# Side-chain swaps in a minibinder for a DUF4154 protein

The target is a DUF4154 domain-containing protein from *Halioxenophilus aromaticivorans*, possibly one domain of the full protein.

Target sequence: MLGLLLSRRRFTAKLAIALAGVYCGLVMAEDPKQQVVKAAFVFNIAKFVSWPATNQSTNQLRICSYNTSPLGTGGELLKRRKFHGKPVVLATLEQWEGINRCTILLVSADNLTRFESDRLTAEPKSTLVIADFTQHDDLAGVAYEGVHVSLVRKGTRIGFEINLTGLEESGLKVSSELLKLADIVERPR

The starting design was an 87-residue minibinder with two helices facing the target.

Starting sequence: SDKEEIIKIRKKFFQSTIDFLDETLEEFKEEVKELKKNGPGSNEDDIKFFNQLEKAEKEFYEAIKKMMEEFMEEEEEEEKKKFKRKQ

A model of the two together, with the target as the first chain:
């Protein structure tokens, strides 16, 4: 009897966590289906990028964010994936000194100014910076220093823009295939 | 031929997104399978609940796949418009 009750509580907790991920997305202003699509885009974009051989954790794909729950439901699904056989790990970037342990930095529109300020203290060496402007059309269409990829809204769908000059300066290599799928953006004159 | 190459790359990117969703659903199915076999109360009501949950998750991911198919169709239409404007 007690073993059944304890097992039901653990089962209920697992299901509650899965359902809470969906409901958290629904309670937020953003559609959880859009969050999953954004997560898939981040994961797929990463497949077209090559990082230089460095000490940046070879045992995981480390996705950092200023936010504690980036991409909502989508972020929870990323944690369950493998990237080239490595686990995907989401981490909060508490201090900028930790940036070089990040394979990817996700930057929300609200954190763009913070990111720009932090970058001035030390340029990331091998971190792919992806900004999310899907709910901020006013930020789309131009490049931002240190931002390599921007997720944007194109009508009813999600697309992405590439700061080609920024990528070339970063030492990251990007497949020509990805460049053919994206709009290329430049800094404002 | 450039058009064919772009279509191929889009299908590859789209298929990778579908693979991401399919892998997620398969992992969920395996978790439910283990819970039915070794989990709390392997009675009929618990199994019915697991089946309903599995169905709900499948429907959620199928809706996302359908949305992605619509996105790809919209991108193809926009590409056709860009080509016509250049001519």
């Amino acid at each position: 009897m007690l073993g059944l009750l304890l097992s039901r509580r653990r089962f209920t907790a697992k299901l509650a966590i899965a359902l809470a991920g969906v409901y958290c997305g629904l309670v937020m202003a953003e559609d959880p289906k859009q969050q999953v699509v954004k997560a898939a885009f981040v994961f797929n974009i990463a497949k077209f990028v090559s990082w230089p051989a460095t000490n940046q954790s070879t045992n995981q794909l480390r996705i950092c964010s200023y936010n504690t729950s980036p991409l909502g439901t989508g972020g929870e699904l990323l944690k369950r994936r493998k990237f080239h056989g490595k686990p995907v790990v989401l981490a909060t970037l508490e201090q900028w000194e930790g940036i070089n342990r990040c394979t990817i930095l996700l930057v929300s529109a609200d954190n763009l100014t913070r990111f720009e300020s932090d970058r001035l203290t030390a340029e990331p060496k091998s971190t792919l910076v992806i900004a999310d402007f899907t709910q901020h059309d006013d930020l789309a269409g131009v490049a931002y220093e240190g931002v390599h990829v921007s997720l944007v809204r194109k009508g009813t769908r999600i697309g992405f823009e590439i700061n080609l000059t920024g990528l070339e300066e970063s030492g990251l290599k990007v497949s020509s295939e990805l460049l053919k799928l994206a709009d290329i953006v430049e800094r404002p004159r | 031929s450039d058009k064919e190459e772009i279509i191929k790359i889009r299908k590859k990117f789209f298929q990778s997104t579908i693979d991401f969703l399919d892998e997620t659903l398969e992992e969920f199915k395996e978790e439910v399978k283990e819970l039915k076999k070794n989990g709390p109360g392997s009675n009929e009501d618990d199994i019915k609940f697991f089946n309903q949950l599995e169905k709900a998750e499948k429907e959620f991911y199928e809706a996302i796949k359908k949305m992605m198919e619509e996105f790809m169709e919209e991108e193809e239409e926009e590409e056709k418009k860009k080509f016509k404007r250049k001519q």

The target's site is mostly helical. It includes hydrophobic residues such as V36, F41, L77 and L181, along with the charged R80, R81, R157, E177 and K180. All structures and outcomes here are model predictions, not experimental results. Each trial was built on and compared with the best design so far, the current lead.

## Trial 1: I9K/F20W/F71G

This triple swap was predicted to impair binding, and its placement on the target was uncertain. In helix 1, I9 had touched target E177, K180 and L181, while F20 nestled among target A40, F43, L77, L78 and R81. F71, in helix 2, had met target T156 and R157. Added charge, extra bulk or helix-weakening glycine could each have been responsible.

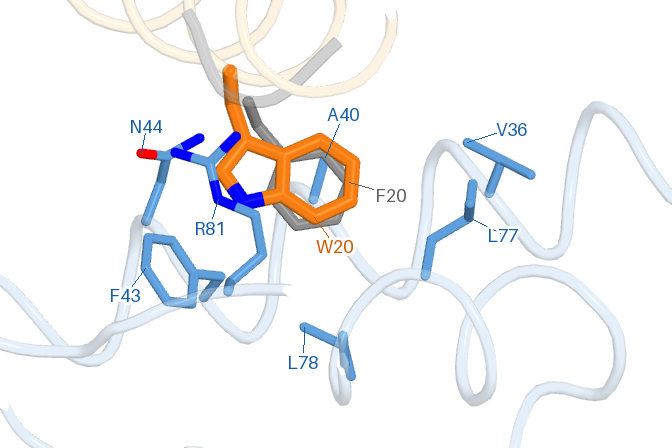
F20W near target A40, F43, L77 and R81, with the old side chain gray, the new one orange and target residues blue. Here and below, any dashes link polar atoms that lie close in one sampled model; the text counts only contacts that most of the models share.

## Trial 2: E27R

Predicted affinity decreased with E27R. This helix 1 glutamate had formed salt bridges with target R80 and R81. No reliable pose emerged, but a positive charge facing arginines would be expected to repel them.

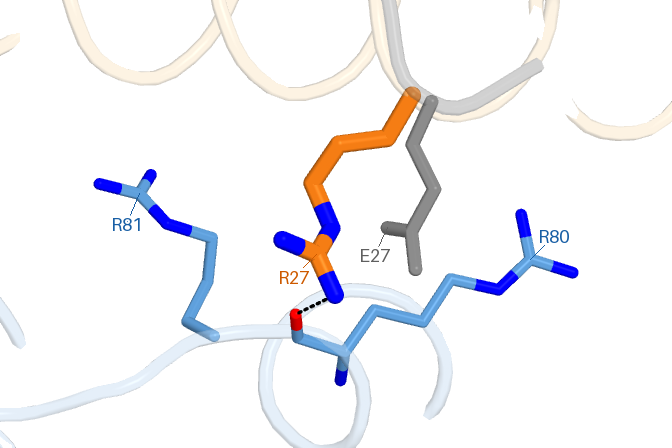
E27R beside target R80 and R81.

## Trial 3: E5M

E5M scored below the current lead and left the binding geometry in doubt. Methionine could not keep E5's salt bridge to target K180, near the start of helix 1, though that loss may not be the whole explanation.

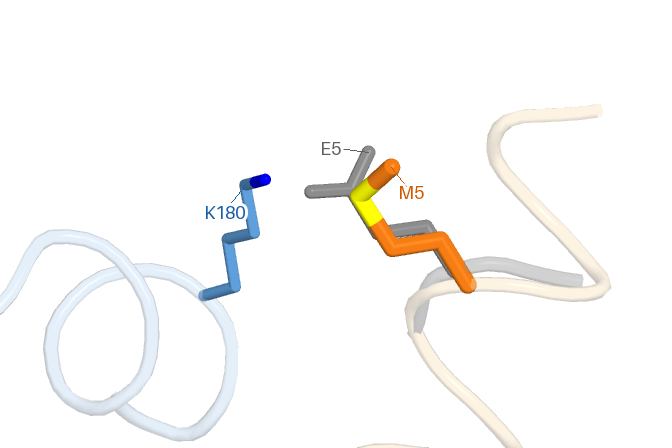
E5M beside target K180.

## Trial 4: P40G

P40G was predicted to be harmless but no help, so it was not kept. The loop proline had rested against target R8 and F11, whereas glycine made no lasting contact. That patch apparently contributed little.

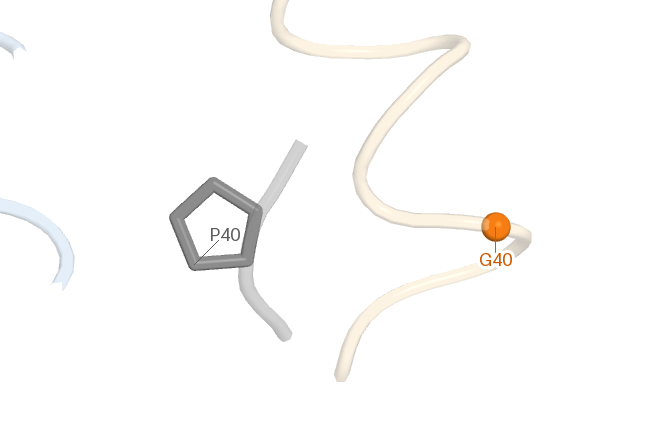
P40G, with the old binder overlaid on the new pose and no target residue close enough to draw.

## Trial 5: T24S/Y61F

The calculation favored this pair, which became the current lead. S24 in helix 1 and F61 in helix 2 both kept their predecessors' contact with target L77, and serine added a hydrogen bond to target R81. Binder F20 also reached target A39, while E27 lost its bridge to target R80. The new bond could have helped, as could shedding tyrosine's hydroxyl near a leucine.

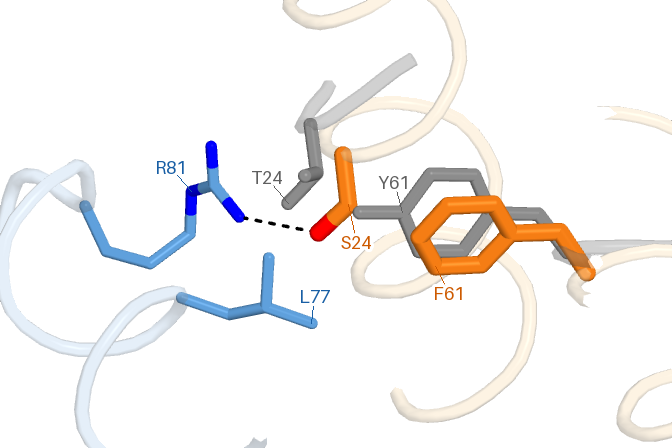
T24S/Y61F around target L77 and R81.

## Trial 6: F71N

F71N left predicted affinity about the same and was set aside. Asparagine stayed against target R157 but let go of target T156, suggesting that this helix 2 position did not need a ring.

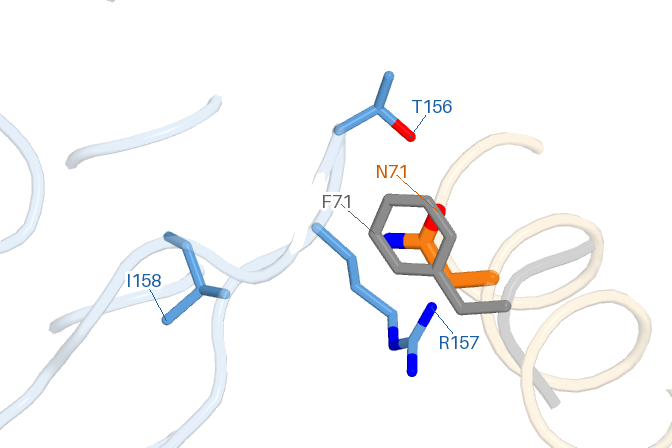
F71N near target T156, R157 and I158.

## Trial 7: F14Y

F14Y was predicted to improve binding and was carried forward. In helix 1, phenylalanine had made no consistent target contact, and tyrosine only grazed target F41. So faint a contact does not explain the gain.

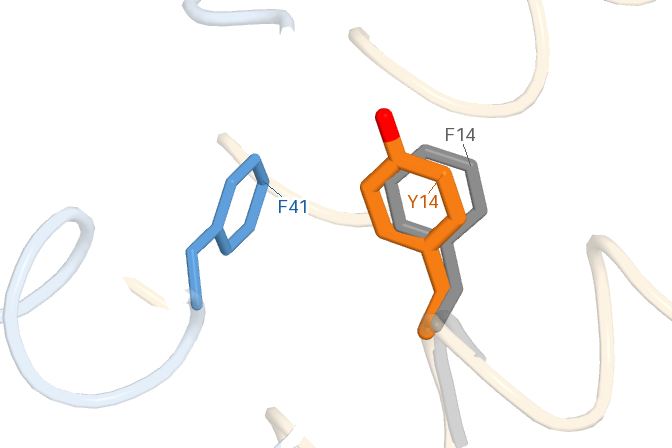
F14Y beside target F41.

## Trial 8: E57Q

E57Q scored level with the current lead and was dropped. The helix 2 glutamate had brushed target V22, while glutamine lay against target Y23. Neither the charge nor the new contact seemed to matter much.

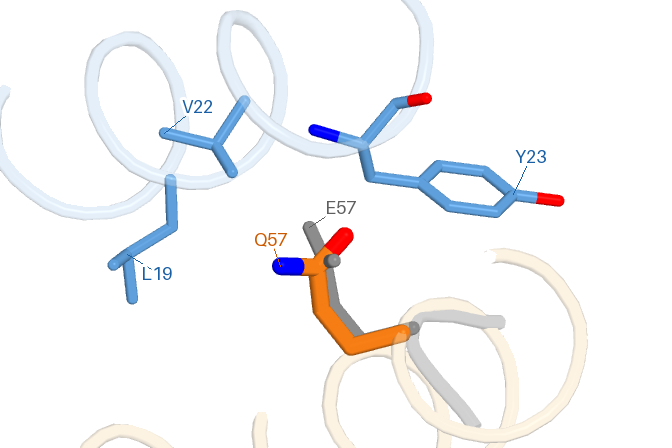
E57Q near target L19, V22 and Y23.

## Trial 9: E5K/F13L/F28W

Predicted affinity fell sharply with these helix 1 swaps, and no trustworthy pose was found. F13 had been surrounded by target F41, N44, I45, F48, F160 and L181, a pocket that leucine might underfill. But lysine also brought a like charge near target K180, and tryptophan enlarged a residue touching target L19, so the cause remained open.

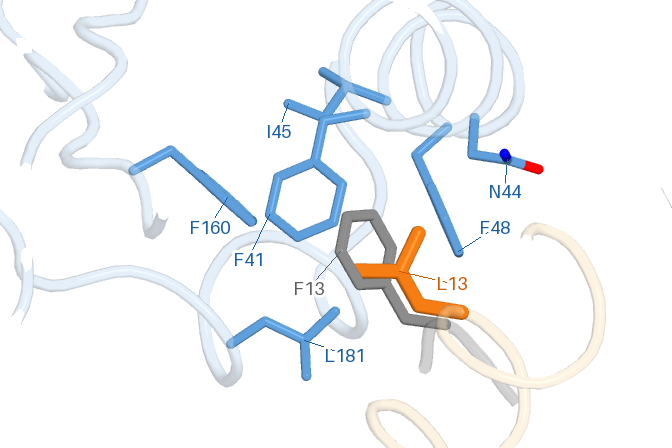
F13L among target F41, N44, I45, F48, F160 and L181.

## Trial 10: A56L/I64V/F71D

This helix 2 combination was neutral in the calculation and was not adopted. L56 reached target Y23, where alanine had made no regular contact. The shorter V64 kept target K33 but lost target V36, and D71 touched target R157 without a salt bridge. Gains and losses may have cancelled.

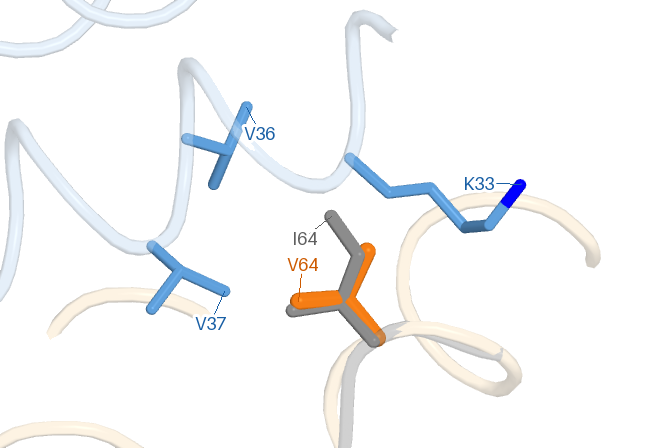
I64V near target K33, V36 and V37.

## Trial 11: F71N

Tried again, now alongside Y14, F71N scored above the current lead and replaced it. Asparagine touched target R157, as phenylalanine had, while binder F50 gained contacts with target F11 and L15. A small polar residue may suit this charged edge, but the local contacts do not explain the difference from trial 6.

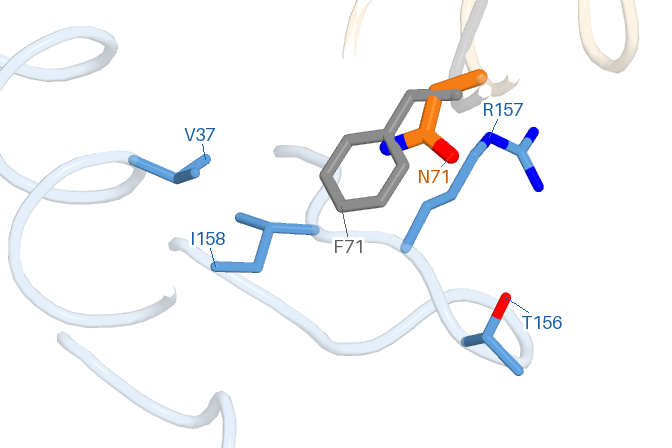
F71N near target V37, T156, R157 and I158.

## Trial 12: E23T/F60I

The calculation strongly disfavored E23T/F60I. In helix 1, threonine still touched target R81 but could not replace E23's salt bridge, and binder S24 and D- or E-type charge pairing at position 27 also lost their hold on that arginine. In helix 2, F60 had covered target P32, K33 and V36, whereas isoleucine only skimmed target V22. Either swap could have been costly.

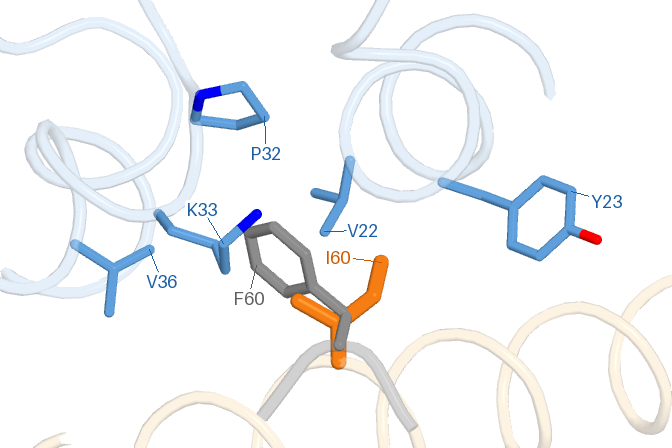
F60I near target V22, Y23, P32, K33 and V36.

## Trial 13: I9Q/E27S/E78F

Together, these swaps were predicted to be very harmful. Q9 kept target E177 but lost isoleucine's contacts with target K180 and L181. S27 gave up the salt bridges to target R80 and R81, and F78, late in helix 2, gave up the one to target R157. Binder K12 also lost its pairing with target E177. The damage was too widespread to assign to one swap.

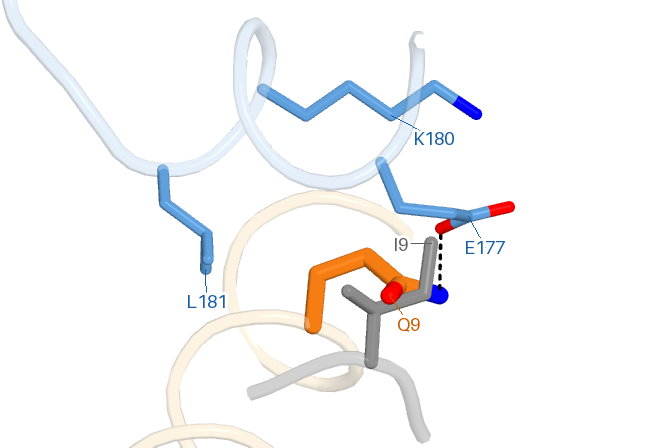
I9Q near target E177, K180 and L181.

## Trial 14: D2E/S16G/E27D

Predicted affinity increased, and all three helix 1 swaps were kept. Position 2 had no stable target contact before or after. S16 had only brushed target N44 and K47, while G16 formed a backbone hydrogen bond to target N44, as F13 lost its own. D27 kept the salt bridge to target R81 and still touched target R80. Glycine may have let the helix sit closer, but it was never tested alone.

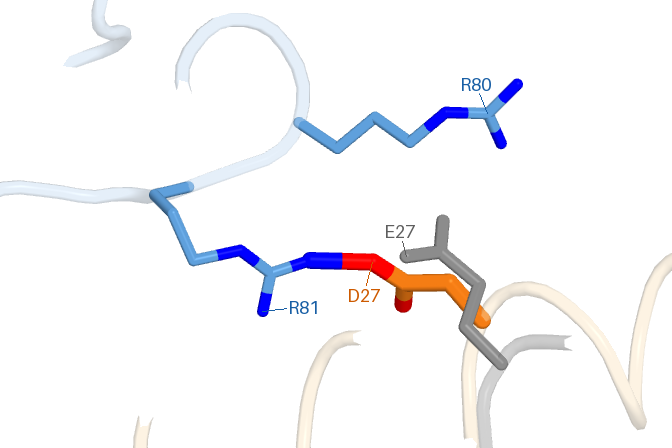
E27D beside target R80 and R81.

## Trial 15: E75F

E75F was predicted to weaken binding. The helix 2 glutamate had lain along target R157 and formed a salt bridge, whereas phenylalanine hardly reached it. Binder R10 also ended up near that arginine, so lost attraction and added repulsion may both have counted.

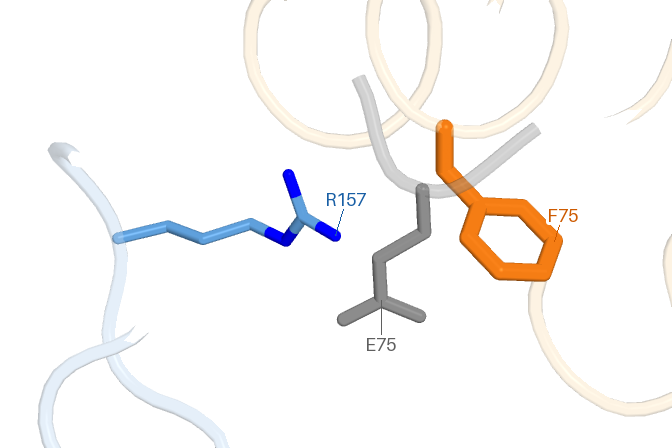
E75F beside target R157.

## Trial 16: E5K/T17L/M68I

The calculation showed no clear preference, and the current lead stayed. K5 lost the bridge to target K180, which was evidently dispensable in this combination. In helix 1, L17 touched target A40, F41 and N44, just as threonine had. In helix 2, I68 only grazed target V37, where methionine had met both target V37 and F41. New contacts from binder F13 to target F48 and L178 may have compensated.

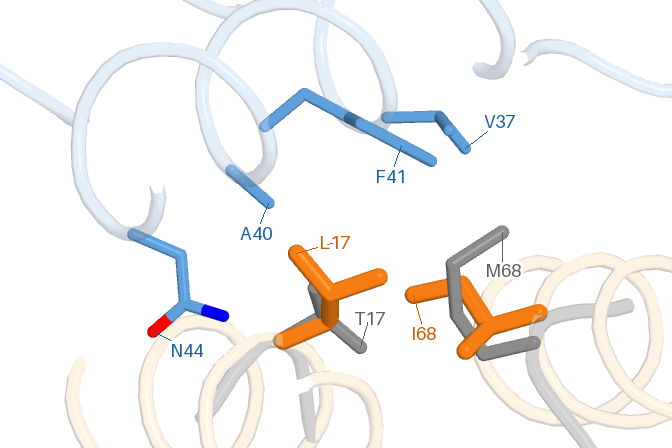
T17L/M68I near target V37, A40, F41 and N44.

## Trial 17: E31A

E31A made no appreciable difference to predicted affinity and was not kept. Alanine removed a helix 1 salt bridge to target R80, suggesting that this pairing added little.

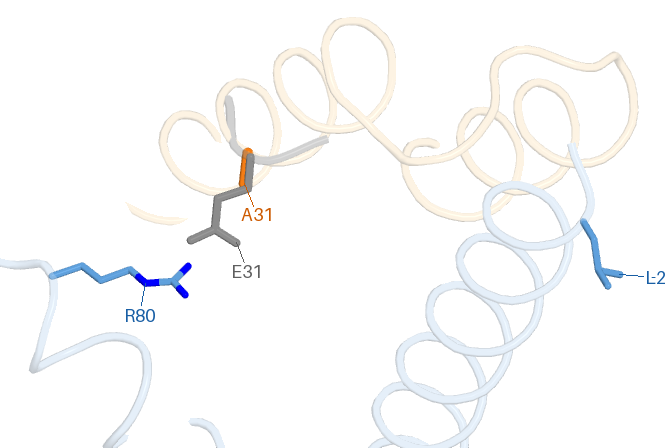
E31A near target L2 and R80.

## The final design

The best design came from trial 14 and carried D2E/F14Y/S16G/T24S/E27D/Y61F/F71N. It scored far above the start, with a confidently predicted interface.

Final sequence: SEKEEIIKIRKKFYQGTIDFLDESLEDFKEEVKELKKNGPGSNEDDIKFFNQLEKAEKEFFEAIKKMMEENMEEEEEEEKKKFKRKQ

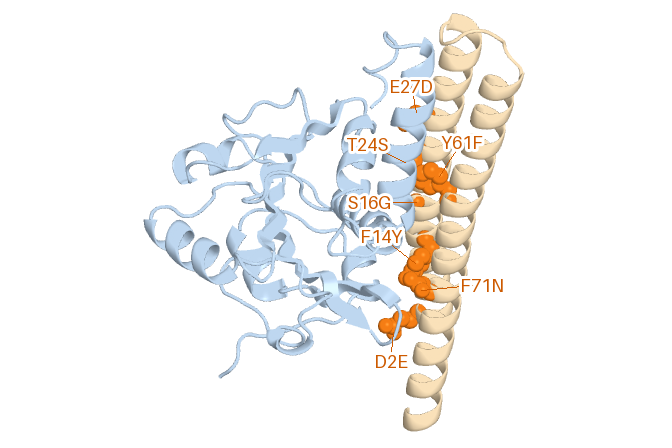
The final complex, with the target pale blue, the binder pale orange and side chains that differ from the start as orange spheres.

## What this target wants

The predictions favor a hydrophobic core built on binder F13, against target F41, I45, F160 and L181, and binder F20, against target F43, L77 and L78. Binder I9 adds contact with target L181, and F60 covers target P32, K33 and V36. Every trial changing one of these was disfavored, though always with other swaps present.

Around that core, the predictions favor acids facing the target's arginines. The clearest cases are binder position 27, glutamate or aspartate, at target R81, and E75 at target R157. Binder E23 and E78 make similar pairings, with less direct evidence. The favored combinations also had small residues at binder positions 16 and 24 and phenylalanine at 61, while Y14 and, in one background, N71 helped individually.

Binder positions 31, 40 and 57 tolerated the swaps tried, and position 5 gave mixed results. The predictions argue against resizing the core aromatics, making position 9 polar, or replacing the acids at 27 and 75 with basic or uncharged side chains.